The target is a DUF429 domain-containing protein from Nitrososphaerota.

Target sequence: MASAVGVDLAGSPRNWTGLCHLDELLGCEVAKVHGDEEIVDFIVERPPSIVAIDAPLTLPRGDRAGSMRECDRALRRMGLRPLPLTLRSMRLLTMRGIRLRERLEDLGFKVIEVFPTGAQKILGISTKRVERLREDLRRLGLKNLPMDVDGDILDAATCALIGILHLKGLCVEVGDPEEGVIVMPKRFK

Starting minibinder sequence: MESMTSEELFEEIFGREIPEEFKSNFIFSPEEVQILKDYVSDENLTDDEKDFFAFQLRSLDKR

Modelled complex:
């Protein structure tokens, strides 16, 4: 049974992190939380097959002075420019993401890095308006998505959807496996 | 180099107003402004790629 939790991680626990559990029928359960303990509690209460996190989960390798991993450069060549890792907010997000991934892996979860805004572009769904994005996700099969959700929840739902698609073999891994990959849905023609 | 909002940064880099739906109150430090300018300066972006960059900047808003 394929289920996923999507995590729209904030760089600081002072800000809201969006969470979405998608079951095997794409039924949603959503939450917004602050701290890492709350994130882990949400995940362990209904353990998913996969956890998909919107945050860098690795650092650039090689001379380590760079702002981009190979996965970031690959996305850039696709016109999907993730923000540079040298921004202070991105560094904070990355360090939190790495710690959360390690903690979840220690608990036995499979964890992937996803880029929900890039995935939304590839899937041909709205990146602009919250209500349009909600409806697009519903048309893709998500059920029980609340009517008044915000963008953080919808990005978490997108992360969870990418996790489900990945388990079904409908994604590609972008980047260098030795440095880190981002899981993206396959392009449709 | 001065601190900038996303609106000011976008207009300075691309010479047009940021789309209304991507406006935010996030303020970038002078160092961050320079990082972001360097990050996009090496290619001619399409209008769609510029809008995607604007969306990325808004995602840094601490809602």
């Amino acid at each position: 049974m394929a289920s996923a939790v999507g995590v729209d991680l904030a760089g600081s626990p002072r800000n809201w992190t969006g969470l979405c559990h998608l079951d095997e029928l794409l039924g949603c359960e959503v939450a917004k939380v602050h701290g890492d303990e709350e994130i882990v509690d949400f995940i362990v209460e209904r353990p998913p097959s996969i956890v998909a996190i919107d945050a860098p989960l690795t650092l650039p390798r090689g001379d380590r002075a760079g702002s981009m991993r190979e996965c970031d450069r690959a996305l850039r060549r696709m016109g999907l420019r993730p923000l540079p890792l040298t921004l202070r907010s991105m560094r904070l997000l990355t360090m939190r993401g790495i710690r959360l991934r390690e903690r979840l892996e220690d608990l036995g979860f499979k964890v992937i890095e996803v880029f929900p805004t890039g995935a939304q572009k590839i899937l041909g769904i709205s990146t602009k308006r919250v209500e349009r994005l909600r409806e697009d996700l519903r048309r893709l099969g998500l059920k029980n998505l609340p009517m008044d959700v915000d963008g953080d929840i919808l990005d978490a739902a997108t992360c969870a959807l990418i996790g489900i698609l990945h388990l079904k073999g409908l994604c590609v891994e972008v980047g260098d496996p030795e440095e880190g990959v981002i899981v993206m849905p396959k392009r449709f023609k | 180099m001065e601190s900038m909002t996303s609106e000011e940064l976008f207009e300075e880099i691309f010479g047009r107003e940021i789309p209304e739906e991507f406006k935010s109150n996030f303020i970038f430090s002078p160092e961050e402004v320079q990082i972001l300018k360097d990050y996009v300066s090496d290619e001619n972006l399409t209008d769609d790629e510029k809008d995607f960059f604007a969306f990325q900047l808004r995602s840094l808003d601490k809602r």

All structures and binding changes here are computed predictions, not laboratory measurements.

## Mutant 1: E49D

Does predicted binding go up, go down or stay flat after E49D?

It goes down. Glu49, in the binder's third helix, rests against the target's Gly79, and with aspartate the binder has no reliable placement. The charge is unchanged, so the shorter reach is the likely problem. The starting design remains the reference, the best design so far, on which each mutant is built.

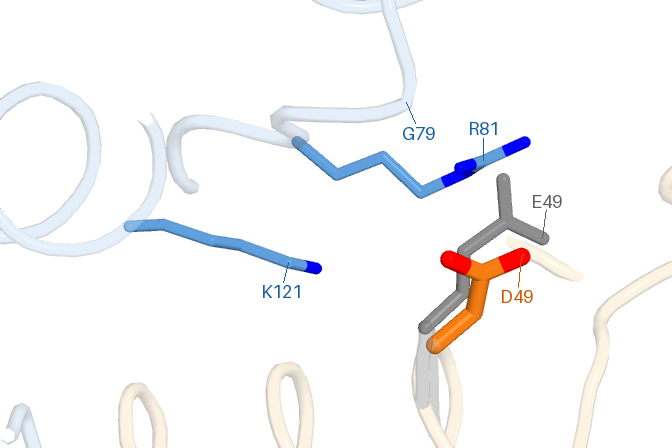
E49D near the target's Gly79, Arg81 and Lys121, with the old side chain in gray, the new one in orange and target residues in blue. The close-ups each come from a single predicted structure, whose polar contacts are dashed; the text follows the consensus of the predictions, so the two can differ.

## Mutant 2: E49Q

Following E49Q, how does the binder compare with the reference?

It is predicted to bind worse, so Glu49 stays. Glutamine is long enough to reach the target's Gly79, yet the modelled complex becomes uncertain. Together with the aspartate result, this suggests that both length and negative charge matter.

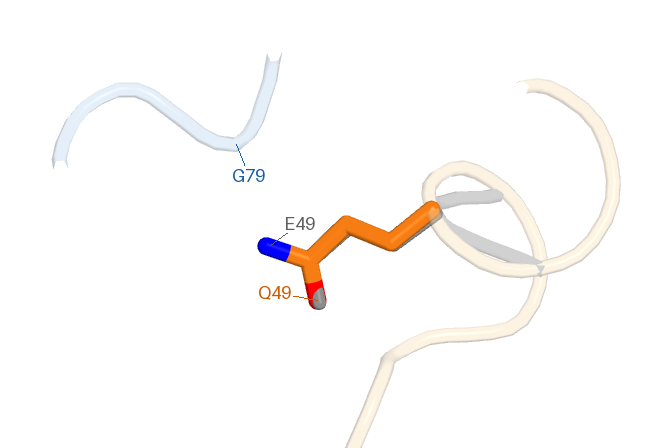
E49Q beside the target's Gly79, with the mutant laid onto the reference pose.

## Mutant 3: F52Y

Is F52Y likely to strengthen binding?

No, it is predicted to be neutral. Phe52, in the binder's third helix, lies against the target's Leu80, Phe115, Thr117, Gly118 and Lys121. Tyrosine keeps only Thr117, adding a hydrogen bond to it, while the binder's Gln56 leaves the target's Phe115 and Thr117 to bond with the backbone of Arg81. Gains and losses appear to cancel, and the reference is unchanged.

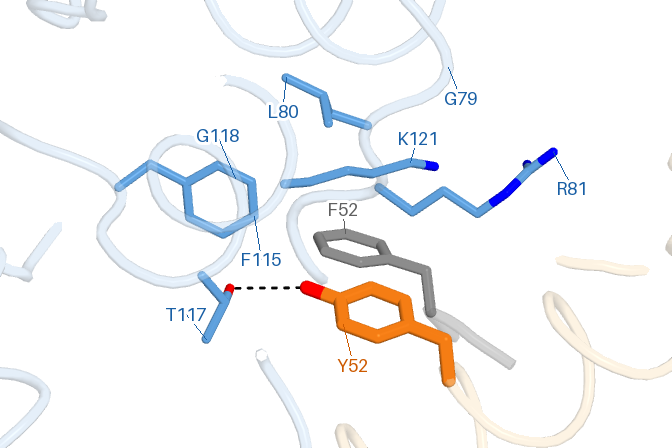
F52Y among the target's Leu80, Phe115, Thr117 and Lys121.

## Mutant 4: E49H

Does E49H reduce how well the binder holds onto the target?

Yes, the predicted hold is greatly reduced, and histidine is rejected. Where glutamate meets the target's Gly79, the mutant gives no dependable arrangement to inspect. A bulkier ring without negative charge plausibly departs further from what the position needs than aspartate or glutamine does.

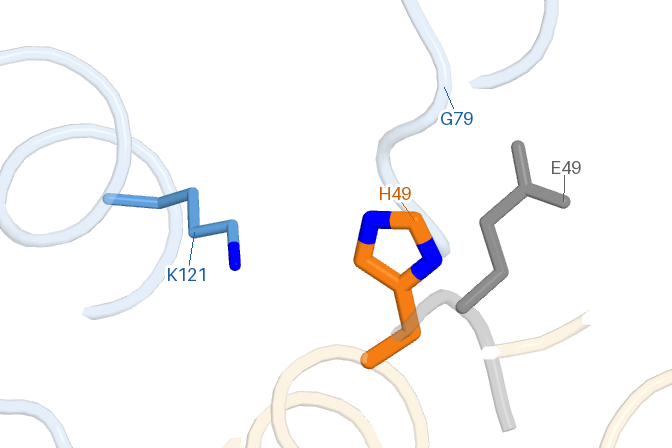
E49H near the target's Gly79 and Lys121.

## Mutant 5: I35T

Is I35T bad news for binding?

Yes, binding is predicted to weaken. Ile35, in the binder's second helix, nestles against Pro84, Thr86 and Leu87 in a target loop, whereas the threonine mutant cannot be placed with confidence. A smaller, more polar side chain probably covers this largely nonpolar patch less well. Ile35 is retained.

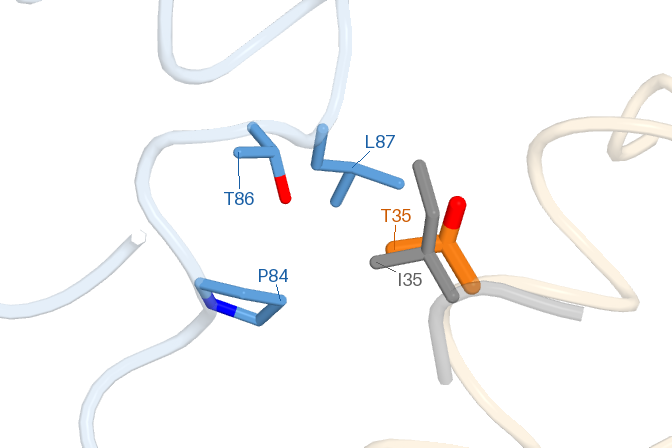
I35T facing the target's Pro84, Thr86 and Leu87.

## Mutant 6: Y39K

Does Y39K help, hurt or make no difference?

It hurts predicted binding badly and is discarded. Tyr39, in the binder's second helix, touches the target's Met68, Pro82 and Pro84. It also hydrogen bonds to the backbone of Pro82 and, through its own backbone, to the target's Arg76. Lysine yields no trustworthy complex, perhaps because it removes the ring's flat surface and puts positive charge near target arginines.

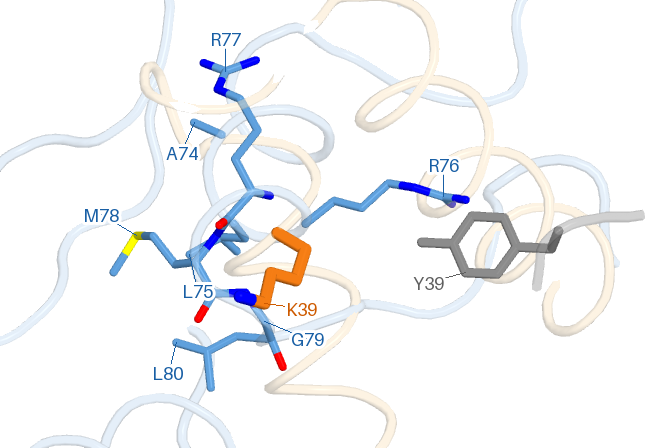
Y39K laid onto the reference pose, beside the target stretch from Ala74 to Leu80.

## Mutant 7: F52M

Up, down or flat: where does predicted binding go after F52M?

Up. Methionine keeps the target's Thr117 and Lys121 but gives up Leu80, Phe115 and Gly118. Elsewhere, the binder's Asp51 gains a salt bridge to the target's Lys128, its Phe53 meets the target's Arg81, and its Lys62 backbone bonds to the target's Asn15. A flexible side chain may let the third helix settle differently, with the benefit arising at other positions. This mutant becomes the reference.

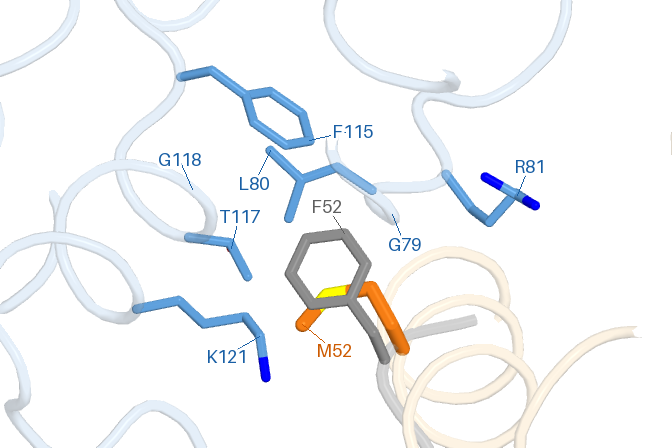
F52M among the target's Leu80, Phe115, Thr117 and Lys121.

## Mutant 8: F55Q

With F55Q, how does binding compare with that of the reference?

It is predicted to be better. Phe55, in the binder's third helix, touches only the target's Thr117. Glutamine preserves that contact, reaches the target's Thr127 and hydrogen bonds to its backbone, something a phenyl ring cannot do and a plausible source of the gain. The binder's Glu21 also meets the target's Lys128, while its Lys62 loses the bond to the target's Asn15. The reference now carries F52M+F55Q.

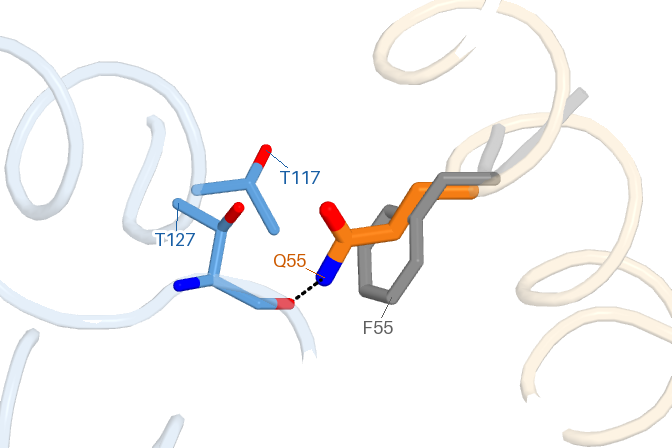
F55Q beside the target's Thr117 and Thr127.

## Mutant 9: E32D+E43D+M52F

Is E32D+E43D+M52F likely to strengthen binding?

Yes, stronger binding is predicted. In the binder's second helix, Asp32 keeps glutamate's contact with the target's Leu87 and adds a hydrogen bond to the backbone of Arg88. In the following binder loop, Asp43 gives up the salt bridges that Glu43 makes to the target's Arg76 and Arg81. The restored Phe52 regains its broad packing and also touches Arg81. Meanwhile, the binder's Phe53 leaves Arg81, and its Tyr39 loses a side-chain hydrogen bond to Arg76.

No single replacement can take the credit, and the result does not show that phenylalanine alone beats methionine. The set is carried forward, making the reference E32D+E43D+F55Q relative to the start.

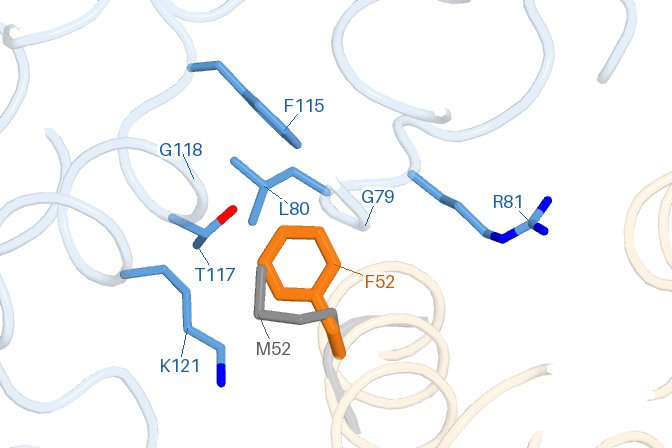
M52F among the target's Leu80, Arg81, Phe115, Thr117 and Lys121.

## Mutant 10: Y39I+D48E+S59Y

Does Y39I+D48E+S59Y loosen the binder's hold?

Yes, the predicted hold is far weaker, with no credible bound arrangement, and the set is dropped. Isoleucine removes the ring and hydroxyl of the binder's Tyr39. Glutamate lengthens its Asp48, which pairs with the target's Lys121, and tyrosine adds bulk where its Ser59 only grazes the target's Leu83. Losing Tyr39 is a reasonable suspect given Y39K, but the effects cannot be separated.

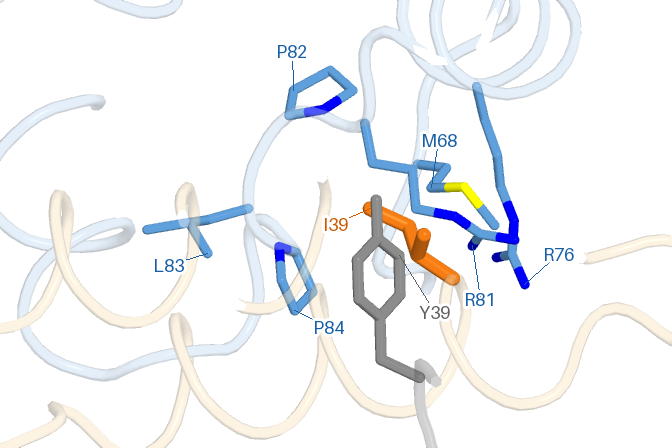
Y39I laid onto the reference pose, near the target's Met68, Arg76, Pro82 and Pro84.

## Mutant 11: I13L+F26V+S41K

Is I13L+F26V+S41K bad news for the interaction?

The prediction is neither good nor bad, so the reference stands. Binder positions 13, in the first helix, and 41, in a loop, have no lasting target contact before or after, and Val26 loses only phenylalanine's faint touch on the target's Ser89. The binder's Lys62 takes over from its Arg63 at the target's Asp8 and Ala10, which may be an even trade between positive side chains. Its Phe52 also leaves the target's Arg81.

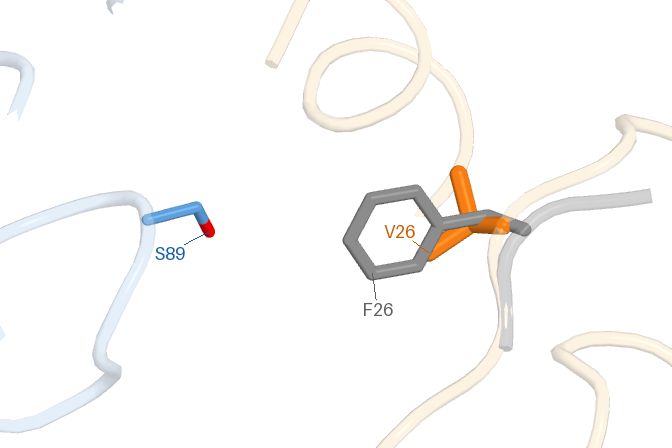
F26V near the target's Ser89.

## Mutant 12: F28L

How does F28L rate: helpful, harmful or neutral?

It is neutral in the prediction and is not adopted. Neither side chain at this binder loop position steadily engages the target, which probably explains the tolerance. The binder's Leu60 gains contact with the target's Leu87, while its Arg63 loses interactions with the target's Asp8, Ala10 and Asp54 backbone.

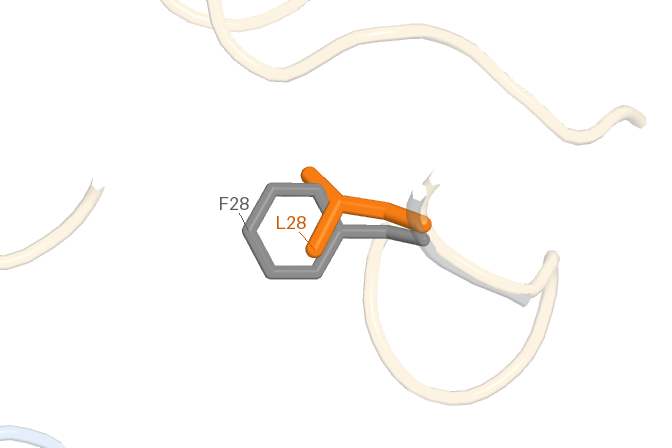
F28L, with no target residue close enough to draw.

## Mutant 13: E21F+D32N+Q56R

Is predicted binding up, down or flat after E21F+D32N+Q56R?

It is sharply down, and the binder's placement becomes unreliable. In the reference, the binder's Glu21 touches the target's Lys128, its Asp32 engages the target's Leu87 and Arg88, and its Gln56 fits against the target's Leu83 and Phe115 while bonding to Thr117. Each replacement removes negative charge or adds positive charge, which may suit this lysine- and arginine-bearing surface poorly. Arg56 could also be too large, but no cause is isolated. None is kept.

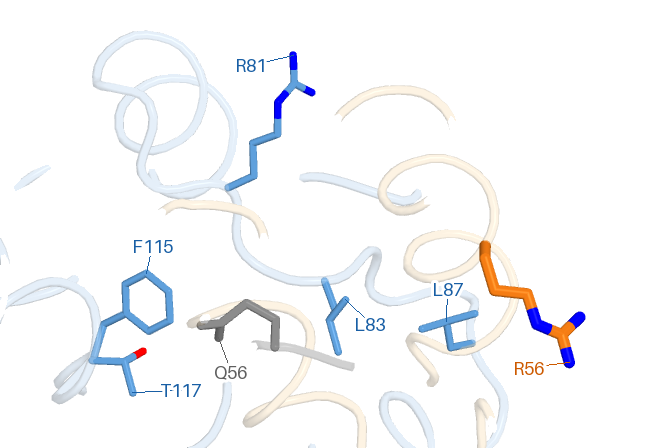
Q56R laid onto the reference pose, near the target's Arg81, Leu83, Phe115 and Thr117.

## Mutant 14: F26L+L57F+L60P

Following F26L+L57F+L60P, how does the binder measure up to the reference?

It is expected to bind comparably, and the set is not carried forward. In the binder's third helix, Phe57 leans on the target's Leu83 more fully than leucine does, while Pro60 gives up Leu83 and just brushes the target's Asn15. One contact may compensate for the other. Leu26, in a binder loop, has no steady partner.

Other changes also run both ways: the binder's Glu21, for example, gains a salt bridge to the target's Lys128, while its Gln55 loses the bond to the target's Thr127 backbone.

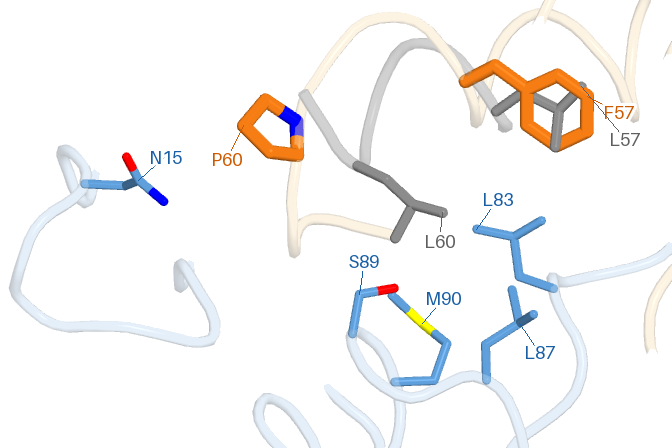
L60P and L57F near the target's Asn15, Leu83 and Leu87.

## Mutant 15: Q56H

Is Q56H likely to improve binding?

No, it is predicted to weaken binding greatly. Histidine still touches the target's Leu83 and Phe115 and adds Pro82, but it hydrogen bonds to the backbone of Arg81 instead of to Thr117. The binder's Phe52 and Arg63 also lose packing against the target's Arg81 and Ala10, respectively.

A rigid ring may fit less well than a flexible amide. However, a similar switch of hydrogen bond is tolerated in F52Y, where tyrosine itself bonds to Thr117, so keeping a partner for Thr117 may be what matters. Gln56 stays.

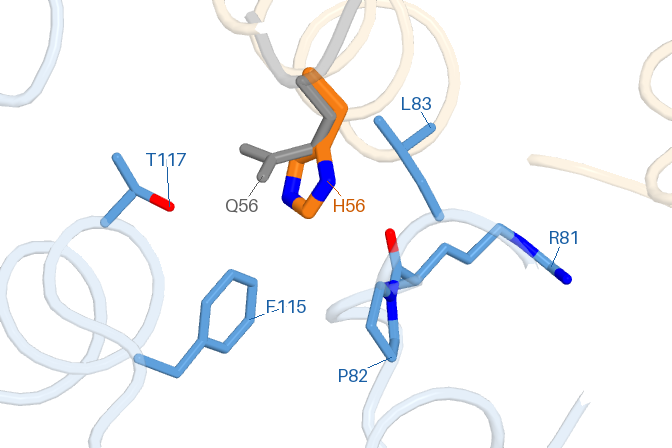
Q56H among the target's Arg81, Pro82, Leu83, Phe115 and Thr117.

## Mutant 16: E2K

Does E2K weaken the binder's grip on the target?

No, the modelled grip is essentially unaffected, and the reference stays. Near the binder's amino terminus, neither glutamate nor lysine makes a persistent target contact, so the charge reversal probably has little to disturb.

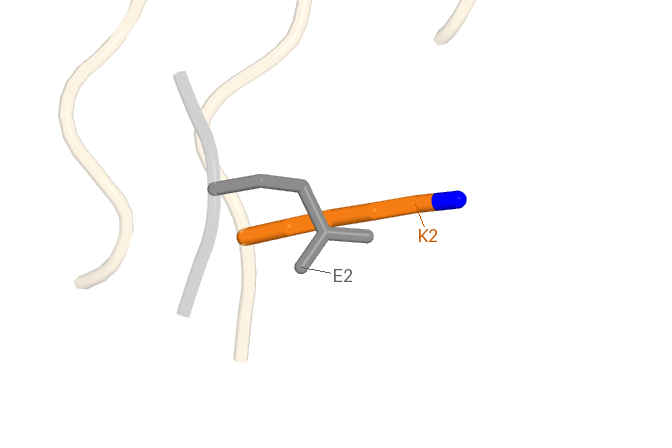
E2K, with no target residue within drawing range.

## Mutant 17: K37I

Does K37I spell bad news for binding?

It is predicted to do neither harm nor good, and is left out. Although position 37 lies in the binder's second helix among interface residues, neither side chain holds onto the target. The binder's Arg63 loses its packing against the target's Ala10, apparently at little cost.

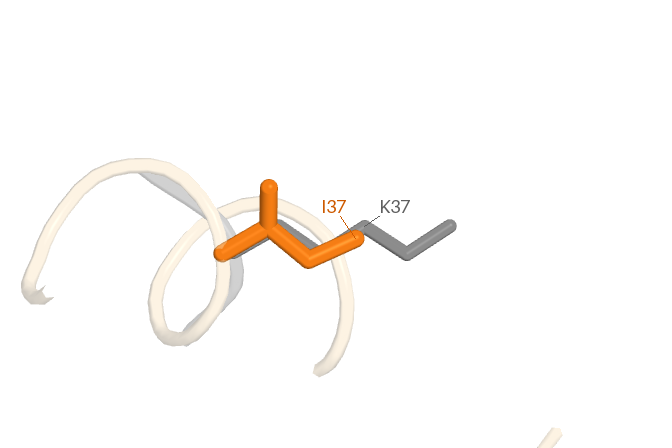
K37I, with no target residue near enough to show.

## Mutant 18: F22M

Does F22M help, hurt or leave binding alone?

It hurts predicted binding severely, so Phe22 is kept. This binder loop residue lies against the target's Lys128, whereas methionine finds no stable contact. The binder shifts on the target, and its Arg63 loses packing with the target's Ala10 and backbone hydrogen bonds with Gly11 and Ser12. The ring may brace the binder's overall orientation, giving it more importance than its small footprint suggests.

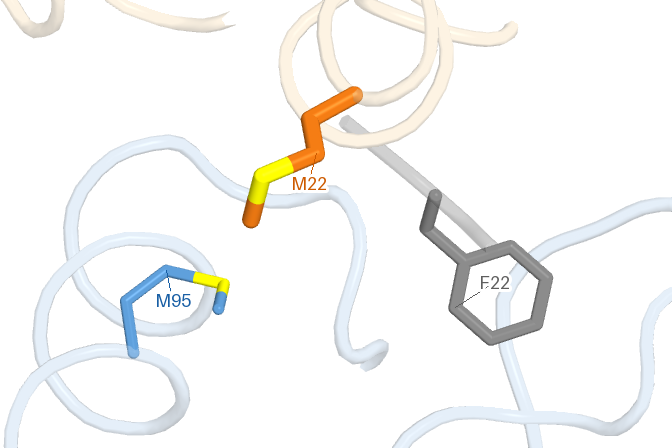
F22M with the target's Met95, the reference binder laid onto the new pose.

## The resulting design

The best design is mutant 9, which carries E32D+E43D+F55Q relative to the start. It is predicted to bind far better than the starting design, and its interface is modelled with confidence.

Final sequence: MESMTSEELFEEIFGREIPEEFKSNFIFSPEDVQILKDYVSDDNLTDDEKDFFAQQLRSLDKR

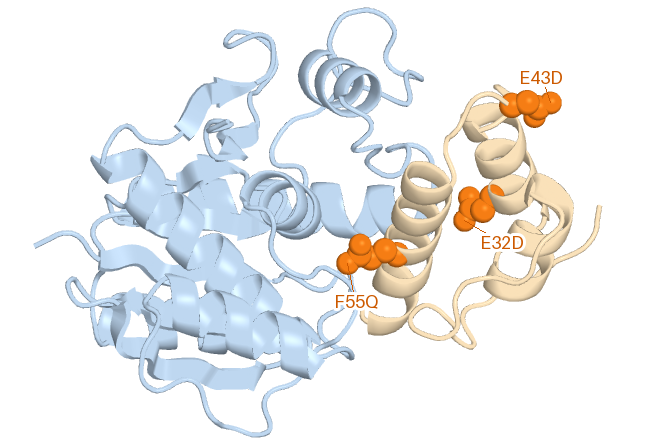
The whole final complex, with the target in pale blue, the binder in pale orange and side chains that differ from the start as orange spheres.

## What this target wants

The predictions favor a binder whose second helix covers the target loop from Pro82 to Leu87 with nonpolar and aromatic side chains: Ile35, Leu36 and especially Tyr39. Beside them, the binder's Asp32 bonds to the target's Arg88 backbone, though its benefit is seen only in combination. The binder's loop position 22 is best left as phenylalanine against the target's Lys128.

On the binder's third helix, the predictions favor glutamate's length and charge at 49 and glutamines at 55 and 56, which hydrogen bond to the target's Thr127 backbone and to Thr117, respectively. Position 52 accommodates a large hydrophobic residue, with methionine better in the starting background and phenylalanine present in the best design. The binder's Asp48, Lys62 and Arg63 form salt bridges with the target's Lys121, Asp152, and Asp8 and Asp54, respectively, but none is tested alone.

The replacements to avoid, by these predictions, are methionine at binder position 22, threonine at 35, loss of tyrosine at 39, aspartate, glutamine or histidine at 49, and histidine or possibly arginine at 56. Those tried at 2, 13, 26, 28, 37 and 41, where the binder makes little or no target contact, leave predicted binding about the same.